# Minibinder replacements against a DUF7079 domain-containing protein

The binder covers a surface of the DUF7079 domain-containing protein where helices rich in tryptophan, leucine and methionine adjoin loops carrying aromatic and acidic residues. It has 63 residues and meets this surface with two helices and their connecting loop. All structures and binding effects here are computed estimates, untested by experiment.

Target sequence: MTGRPTDRELVIILSEIFLDTETDYAYLVRATRDVDLPYLETALLEWVAPVLWSAYFATAPEWAGYDPDWLWQEAQAKIMQAEDAGACMKRWLVLRRKMLAWLLKETWSEFLAAREAMPPSASAV

Starting binder: QDDDDDDDSRDDALFYLTAFLLLVAEGIRDAADAKRRGRPPPRASGKMFYRALEKIYRVVRAA

Predicted complex (target, then binder):
Amino acid sequence: MTGRPTDRELVIILSEIFLDTETDYAYLVRATRDVDLPYLETALLEWVAPVLWSAYFATAPEWAGYDPDWLWQEAQAKIMQAEDAGACMKRWLVLRRKMLAWLLKETWSEFLAAREAMPPSASAV
Amino acid sequence: QDDDDDDDSRDDALFYLTAFLLLVAEGIRDAADAKRRGRPPPRASGKMFYRALEKIYRVVRAA
């Protein structure tokens, strides 16, 4: 299925980055090929990473997959936080996004390299 | 190659350490909020947490 993922599906796809397994960049690229990079980066840095990186709080490691209903609910809270943000919150969100971008720089670079390497028309080979 | 001289590195270290602590504080607030709502706490990414600690350590060491 080659359609663009919904926002819920996108959040679930990107959560794979945060599992305690090796990241499957080929899967991530295939699953997100129809999502433009700025939208994808915003989803990662503003919707998913604020939920899953802030990890001090969890009591169990996750390698099987995050609960999708819980994850979507928490991501929606971050989306609404940004939509409703006043001036002070906007400053925090800029700082948080920059910090998370720094923490995930290597992951994002690997993803971009994999995305560039996977042309859309290579299915026949 | 390890030779970044380092007045700027010290200011960067303070910034990243402060931002890291603020992220941790937000996570603690999110966990407390989840507990008040009777929801499961946010889950840890051990991989990402260790990576974050390593990056913070490198910035602090360079200062």
């Amino acid at each position: 299925m080659t359609g663009r993922p919904t926002d819920r599906e996108l959040v679930i796809i990107l959560s794979e980055i945060f599992l305690d397994t090796e990241t499957d960049y080929a899967y991530l690229v295939r699953a997100t090929r129809d999502v433009d990079l700025p939208y994808l980066e915003t989803a990662l840095l503003e919707w998913v990473a604020p939920v899953l990186w802030s990890a001090y709080f969890a009591t169990a490691p996750e390698w099987a997959g995050y609960d999708p209903d819980w994850l979507w609910q928490e991501a929606q809270a971050k989306i609404m936080q940004a939509e409703d943000a006043g001036a002070c919150m906007k400053r925090w969100l800029v700082l948080r996004r920059k910090m998370l971008a720094w923490l995930l720089k290597e992951t994002w670079s690997e993803f971009l390299a994999a995305r560039e390497a996977m042309p859309p028309s290579a299915s026949a080979v | 190659q390890d030779d970044d001289d380092d007045d700027d590195s010290r200011d960067d270290a303070l910034f990243y350490l402060t931002a890291f602590l603020l992220l941790v504080a937000e996570g603690i607030r999110d966990a407390a909020d989840a507990k008040r709502r009777g929801r499961p706490p946010p889950r840890a990414s051990g991989k990402m947490f260790y990576r974050a600690l390593e990056k913070i350590y490198r910035v602090v060491r360079a200062a």

Each mutant is made from the parent sequence, meaning the best design so far, and compared with it. Replacements are always in the binder.

1. Tyrosine in place of Ala19, isoleucine in place of Ala44 and glutamine in place of Ile56 make predicted binding far worse. In the parent, Ala19 rests on target Leu95 and Met99, and Ile56 on target Trp102. The mutant cannot be placed reliably, so crowding at position 19 is only a guess.

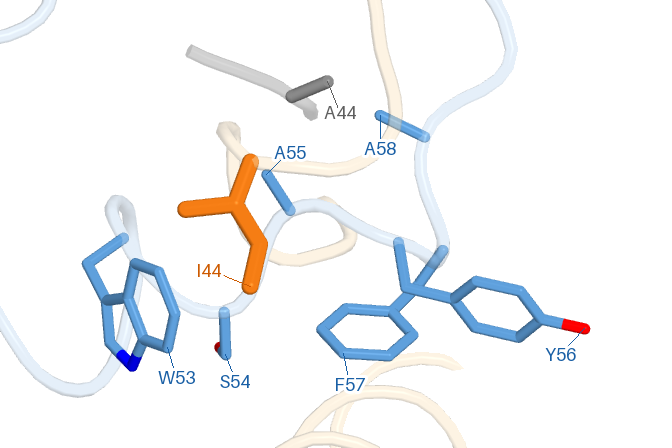
Isoleucine in place of Ala44, overlaid on the parent pose near target Tyr56, with the old side chain gray, the new orange and the target blue. These views use one predicted model apiece and draw its polar contacts as dashes; the text goes by what most predictions agree on, which may be fewer bonds.

2. Next to the parent sequence, the mutant with glycine in place of Phe20, serine in place of Ala44 and glutamate in place of Arg51 is predicted to bind far worse. No dependable pose emerges. Glycine removes a ring that lies against target Trp53 and Met99 and may loosen the first helix, though its effect is not isolated.

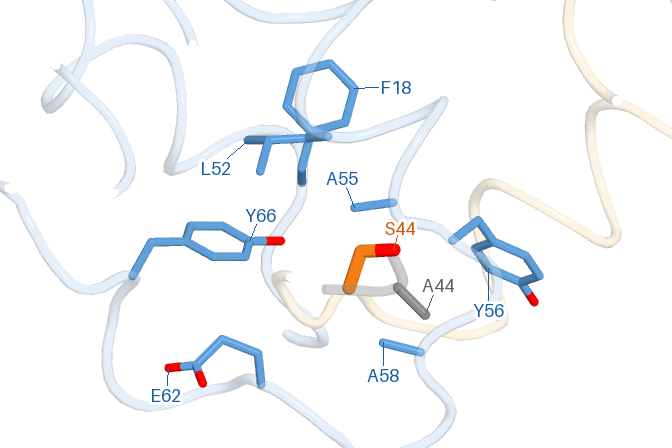
Serine in place of Ala44, with target Ala55, Tyr56 and Glu62.

3. With lysine in place of Tyr16, the binder is expected to bind better. Tyrosine touches target Met99 and Trp102, whereas lysine keeps only Trp102. A flexible, positively charged side chain may suit the tryptophan ring better than another aromatic does. Lys16 is carried forward.

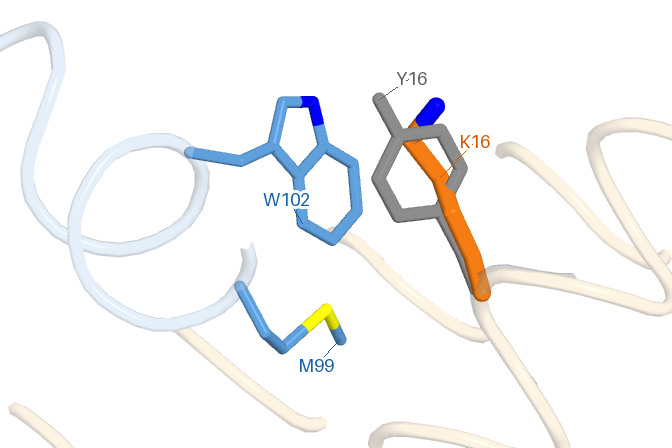
Lysine in place of Tyr16, with target Met99 and Trp102.

4. Isoleucine in place of Arg39, phenylalanine in place of Lys47 and isoleucine in place of Phe49 greatly weaken modelled binding. Lys47, early in the second helix, hydrogen-bonds to target Thr23 and the backbone of target Ile17, Leu19 and Thr21. A phenyl ring cannot make these bonds, which may help explain why the binder shifts position.

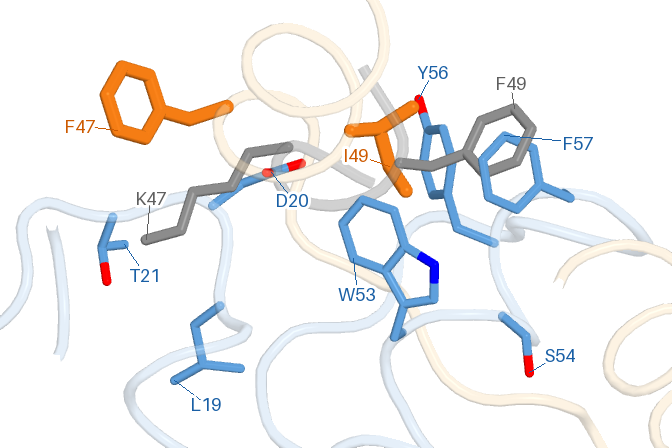
Phenylalanine in place of Lys47 and isoleucine in place of Phe49, with target Asp20, Trp53 and Tyr56.

5. Compared with the parent sequence, the mutant with isoleucine in place of Phe15 and valine in place of Glu26 has far worse predicted binding. Position 15 loses target Leu95. Valine still touches target Trp92 but gives up glutamate's salt bridges to target Lys78 and Arg96 and hydrogen bonds to target Gln81 and Trp92, a likely cost.

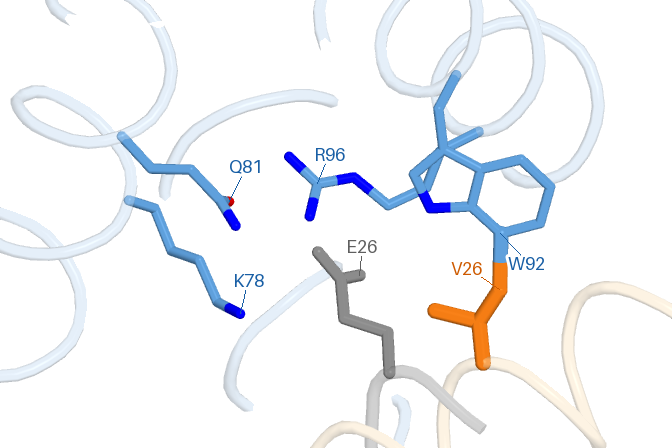
Valine in place of Glu26, with target Lys78, Trp92 and Arg96.

6. With tryptophan in place of Lys16 and arginine in place of Ala44, the binder is expected to bind worse. Tryptophan spreads across target Lys98, Met99 and Trp102, while arginine adds target Ala58 to the loop's contacts. These gains do not explain the decline.

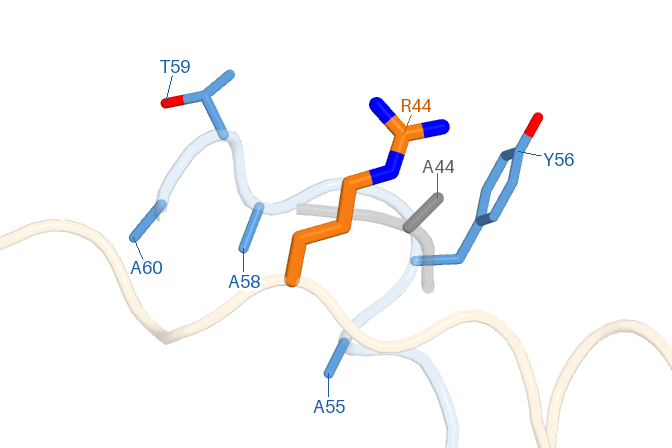
Arginine in place of Ala44, near target Tyr56 and Ala58, with the parent overlaid on the new pose.

7. Serine in place of Asp30 and alanine in place of Gly46 make computed binding worse. The Ala46 backbone hydrogen-bonds to target Asp20, but the first helix loses Asp30's salt bridge to target Lys78 and Glu26's hydrogen bond to target Trp92. Those losses may outweigh the gain.

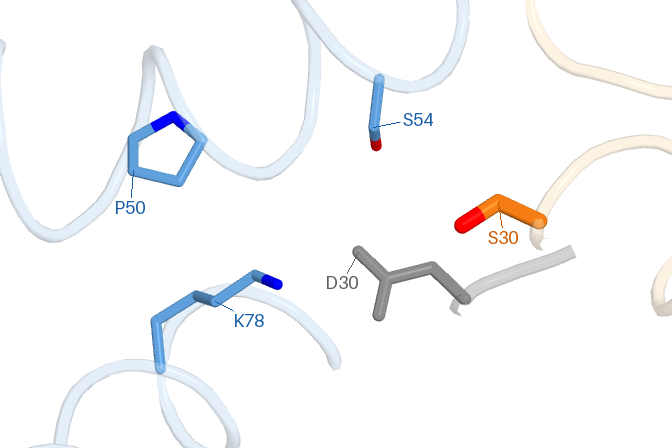
Serine in place of Asp30, with target Ser54 and Lys78.

8. Next to the parent sequence, the mutant with arginine in place of Ala34, glutamate in place of Pro40 and histidine in place of Arg43 is predicted to bind better. Where alanine makes no lasting contact, Arg34 reaches target Trp70 and forms a salt bridge with target Glu74. In the loop, Glu40 grazes target Trp70, and position 43 trades a backbone bond with target Tyr56 for contact with target Glu62. The new charge pair may contribute, but the three replacements are tested, and carried forward, together.

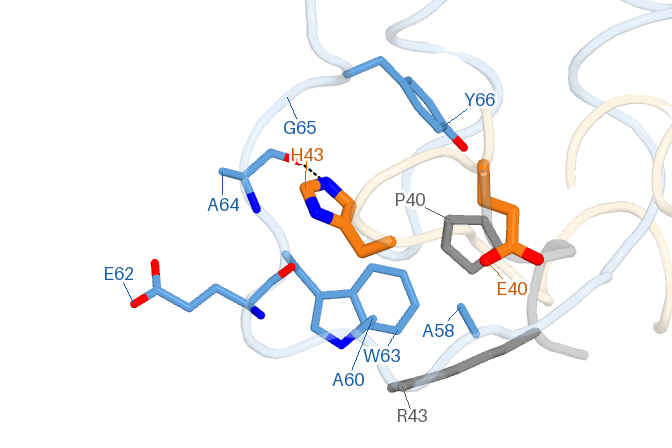
Histidine in place of Arg43 and glutamate in place of Pro40, with target Glu62 and Tyr66 and the parent overlaid on the new pose.

9. With phenylalanine in place of Val59, the binder is expected to bind far worse. Both side chains meet target Trp102 from late in the second helix. The contacts alone give no reason, though the larger ring may fit poorly there.

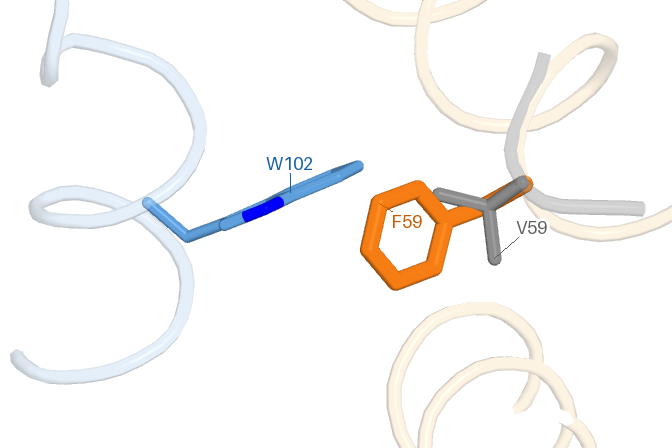
Phenylalanine in place of Val59, with target Trp102.

10. Leucine in place of Phe20 and asparagine in place of both Lys47 and Phe49 sharply reduce predicted binding. Leucine keeps target Trp53 and Met99. Asn47, probably too short, loses lysine's hydrogen bonds to the target loop, and Asn49 leaves target Trp53 as the binder moves. Polarity alone seems a poor substitute for lysine's reach and charge.

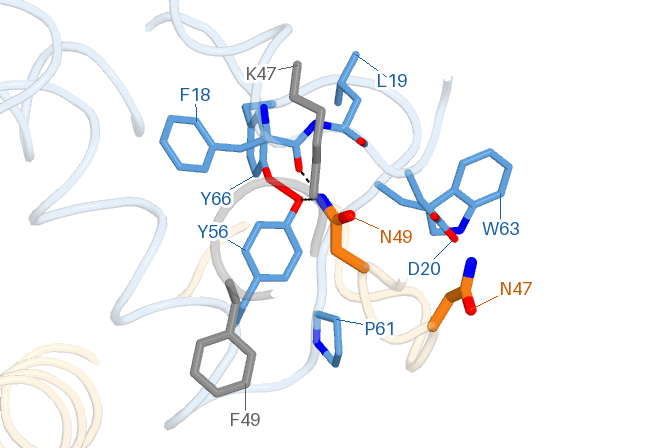
Asparagine in place of Lys47 and Phe49, near target Asp20 and Tyr56, with the parent overlaid on the new pose.

11. Against the parent sequence, the mutant with leucine in place of Val24, glutamine in place of Glu26 and aspartate in place of Lys55 has far worse modelled binding. Leu24 only brushes target Trp53. Gln26 keeps the hydrogen bond to target Trp92 but loses the salt bridge to target Arg96, and Asp55 cannot pair with target Glu106. Lost charge pairing is a plausible cause.

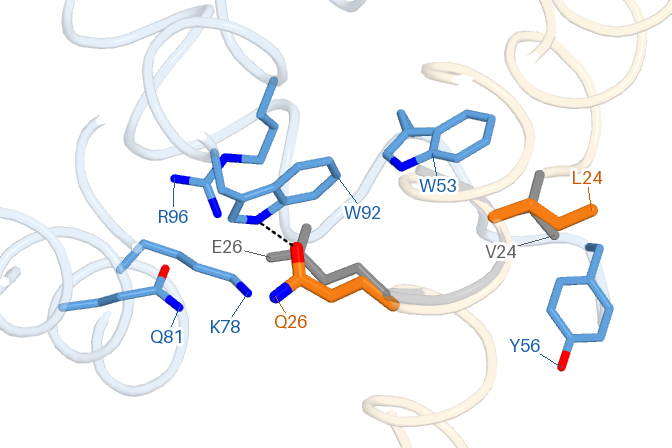
Glutamine in place of Glu26 and leucine in place of Val24, with target Trp53, Trp92 and Arg96.

12. With serine in place of Ala44 and phenylalanine in place of Val59, the binder is expected to bind far worse. The original residues touch target Tyr56 and Trp102 respectively, while the mutant's placement is uncertain. Given mutant 9, Phe59 could be enough to explain the decline.

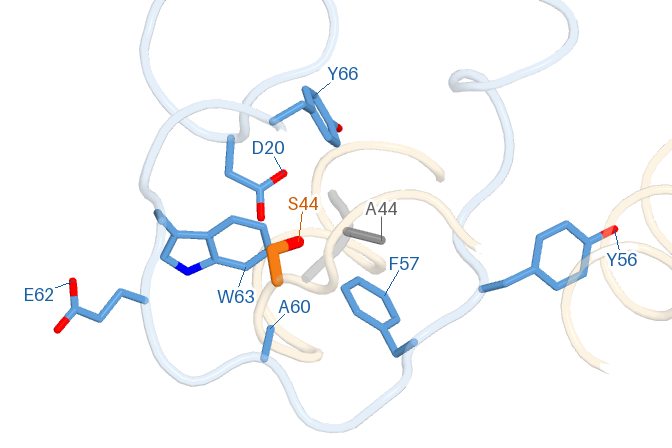
Serine in place of Ala44, overlaid on the parent pose near target Tyr56 and Phe57.

13. Threonine in place of Val24 and aspartate in place of Arg34 make computed binding far worse. The more polar threonine has little hold on target Trp53. Aspartate puts a negative charge beside target Glu74, probably turning an attraction into a repulsion.

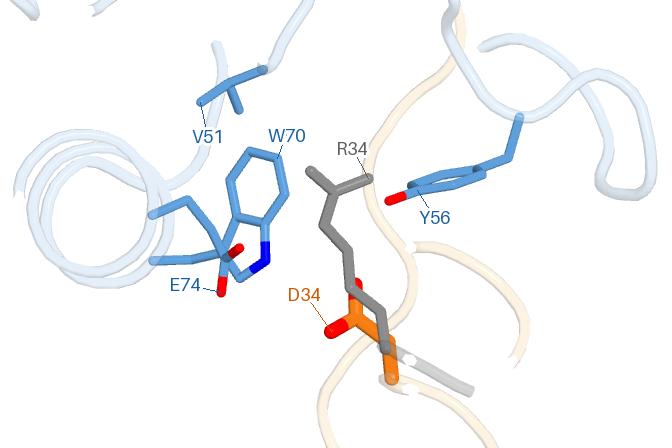
Aspartate in place of Arg34, with target Trp70 and Glu74.

14. Next to the parent sequence, the mutant with aspartate in place of Arg34, arginine in place of His43 and phenylalanine in place of Met48 is predicted to bind worse. Phe48 keeps methionine's hydrophobic partners, and position 43 moves from target Glu62 to Ala58. Asp34 again faces target Glu74, suggesting the same repulsion, although this decline is smaller than in mutant 13.

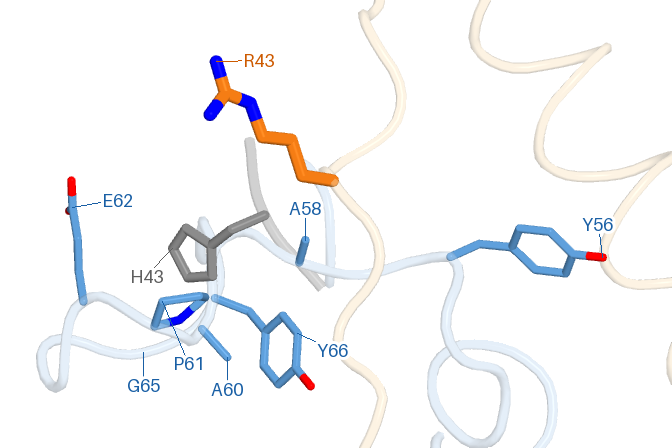
Arginine in place of His43, with target Ala58 and Glu62.

15. With histidine in place of Phe15 and proline in place of Ser45, the binder is expected to bind better. His15 only skims target Leu95, and Pro45 gives up serine's hydrogen bonds to target Phe18 and Asp20. Nearby, however, His43 gains target Phe57, Ala44 bonds backbone to backbone with target Tyr56, and Lys47 settles against target Leu19. Proline may stiffen the loop in a useful shape, though its share is not isolated. Both replacements are carried forward.

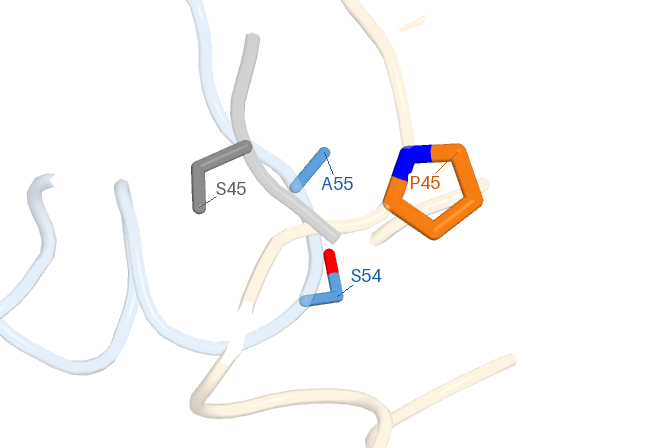
Proline in place of Ser45, near target Ser54 and Ala55, with the parent overlaid on the new pose.

16. Arginine in place of Ile28 makes predicted binding worse. Neither side chain holds a stable target contact from this first-helix position. Binder Arg39 loses its hydrogen bond to target Gln73, so the effect may be indirect.

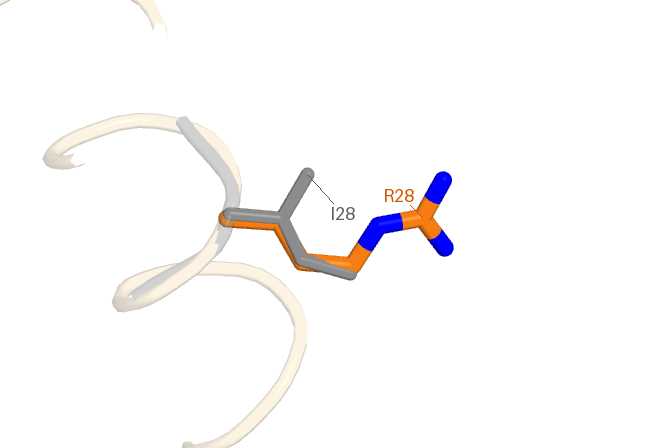
Arginine in place of Ile28, with no target residue near enough to draw.

17. Compared with the parent sequence, which now carries His15 and Pro45, the mutant with phenylalanine in place of Val59 is predicted to bind far worse. Contact with target Trp102 persists, but His43 loses target Phe57 and Lys47 no longer lies against target Leu19. The extra bulk may disturb how the binder sits.

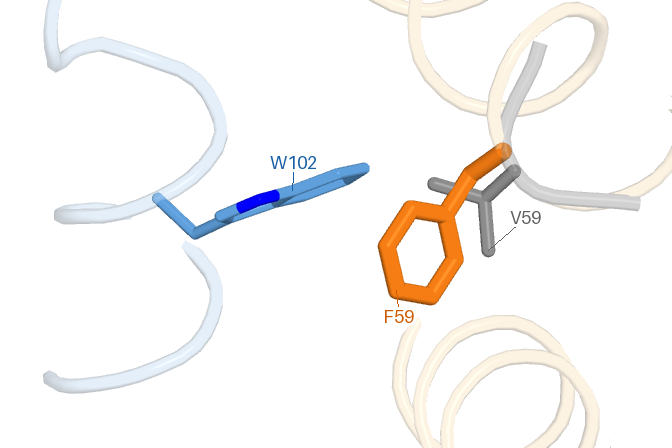
Phenylalanine in place of Val59, beside target Trp102.

The best design overall is mutant 15, with far better predicted binding than the start and a confidently modelled interface. Its new residues are His15, Lys16, Arg34, Glu40, His43 and Pro45.

Final binder: QDDDDDDDSRDDALHKLTAFLLLVAEGIRDAADRKRRGREPPHAPGKMFYRALEKIYRVVRAA

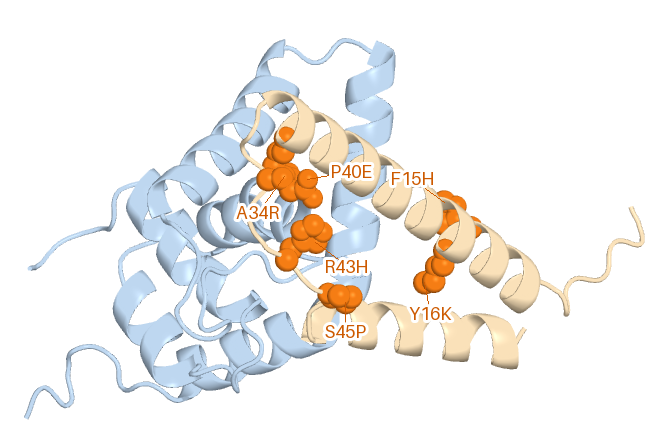
The final complex, with the target pale blue, the binder pale orange and side chains changed from the start as orange spheres.

The predictions favor a hydrophobic first-helix face, with binder Ala19, Phe20, Leu22, Leu23 and Val24 covering the patch around target Trp53, Trp92 and Met99. Binder Met48, Phe49 and Ala52 extend this packing along the second helix. At target Trp102, single replacements favor lysine over tyrosine at binder position 16 and valine over phenylalanine at 59.

Around this core, the favored designs match charges: binder Glu26 and Asp30 face target Lys78, with Glu26 also reaching target Arg96, while Arg34 pairs with target Glu74 and Lys55 with target Glu106. They keep the long hydrogen-bond donor Lys47 at the target loop, and may benefit from proline at binder position 45. These preferences rest on combined replacements and are less certain.

The models argue against phenylalanine at binder position 59 and arginine at 28 and, more tentatively, against an acid at 34 or removing the charge from Glu26 or Lys47.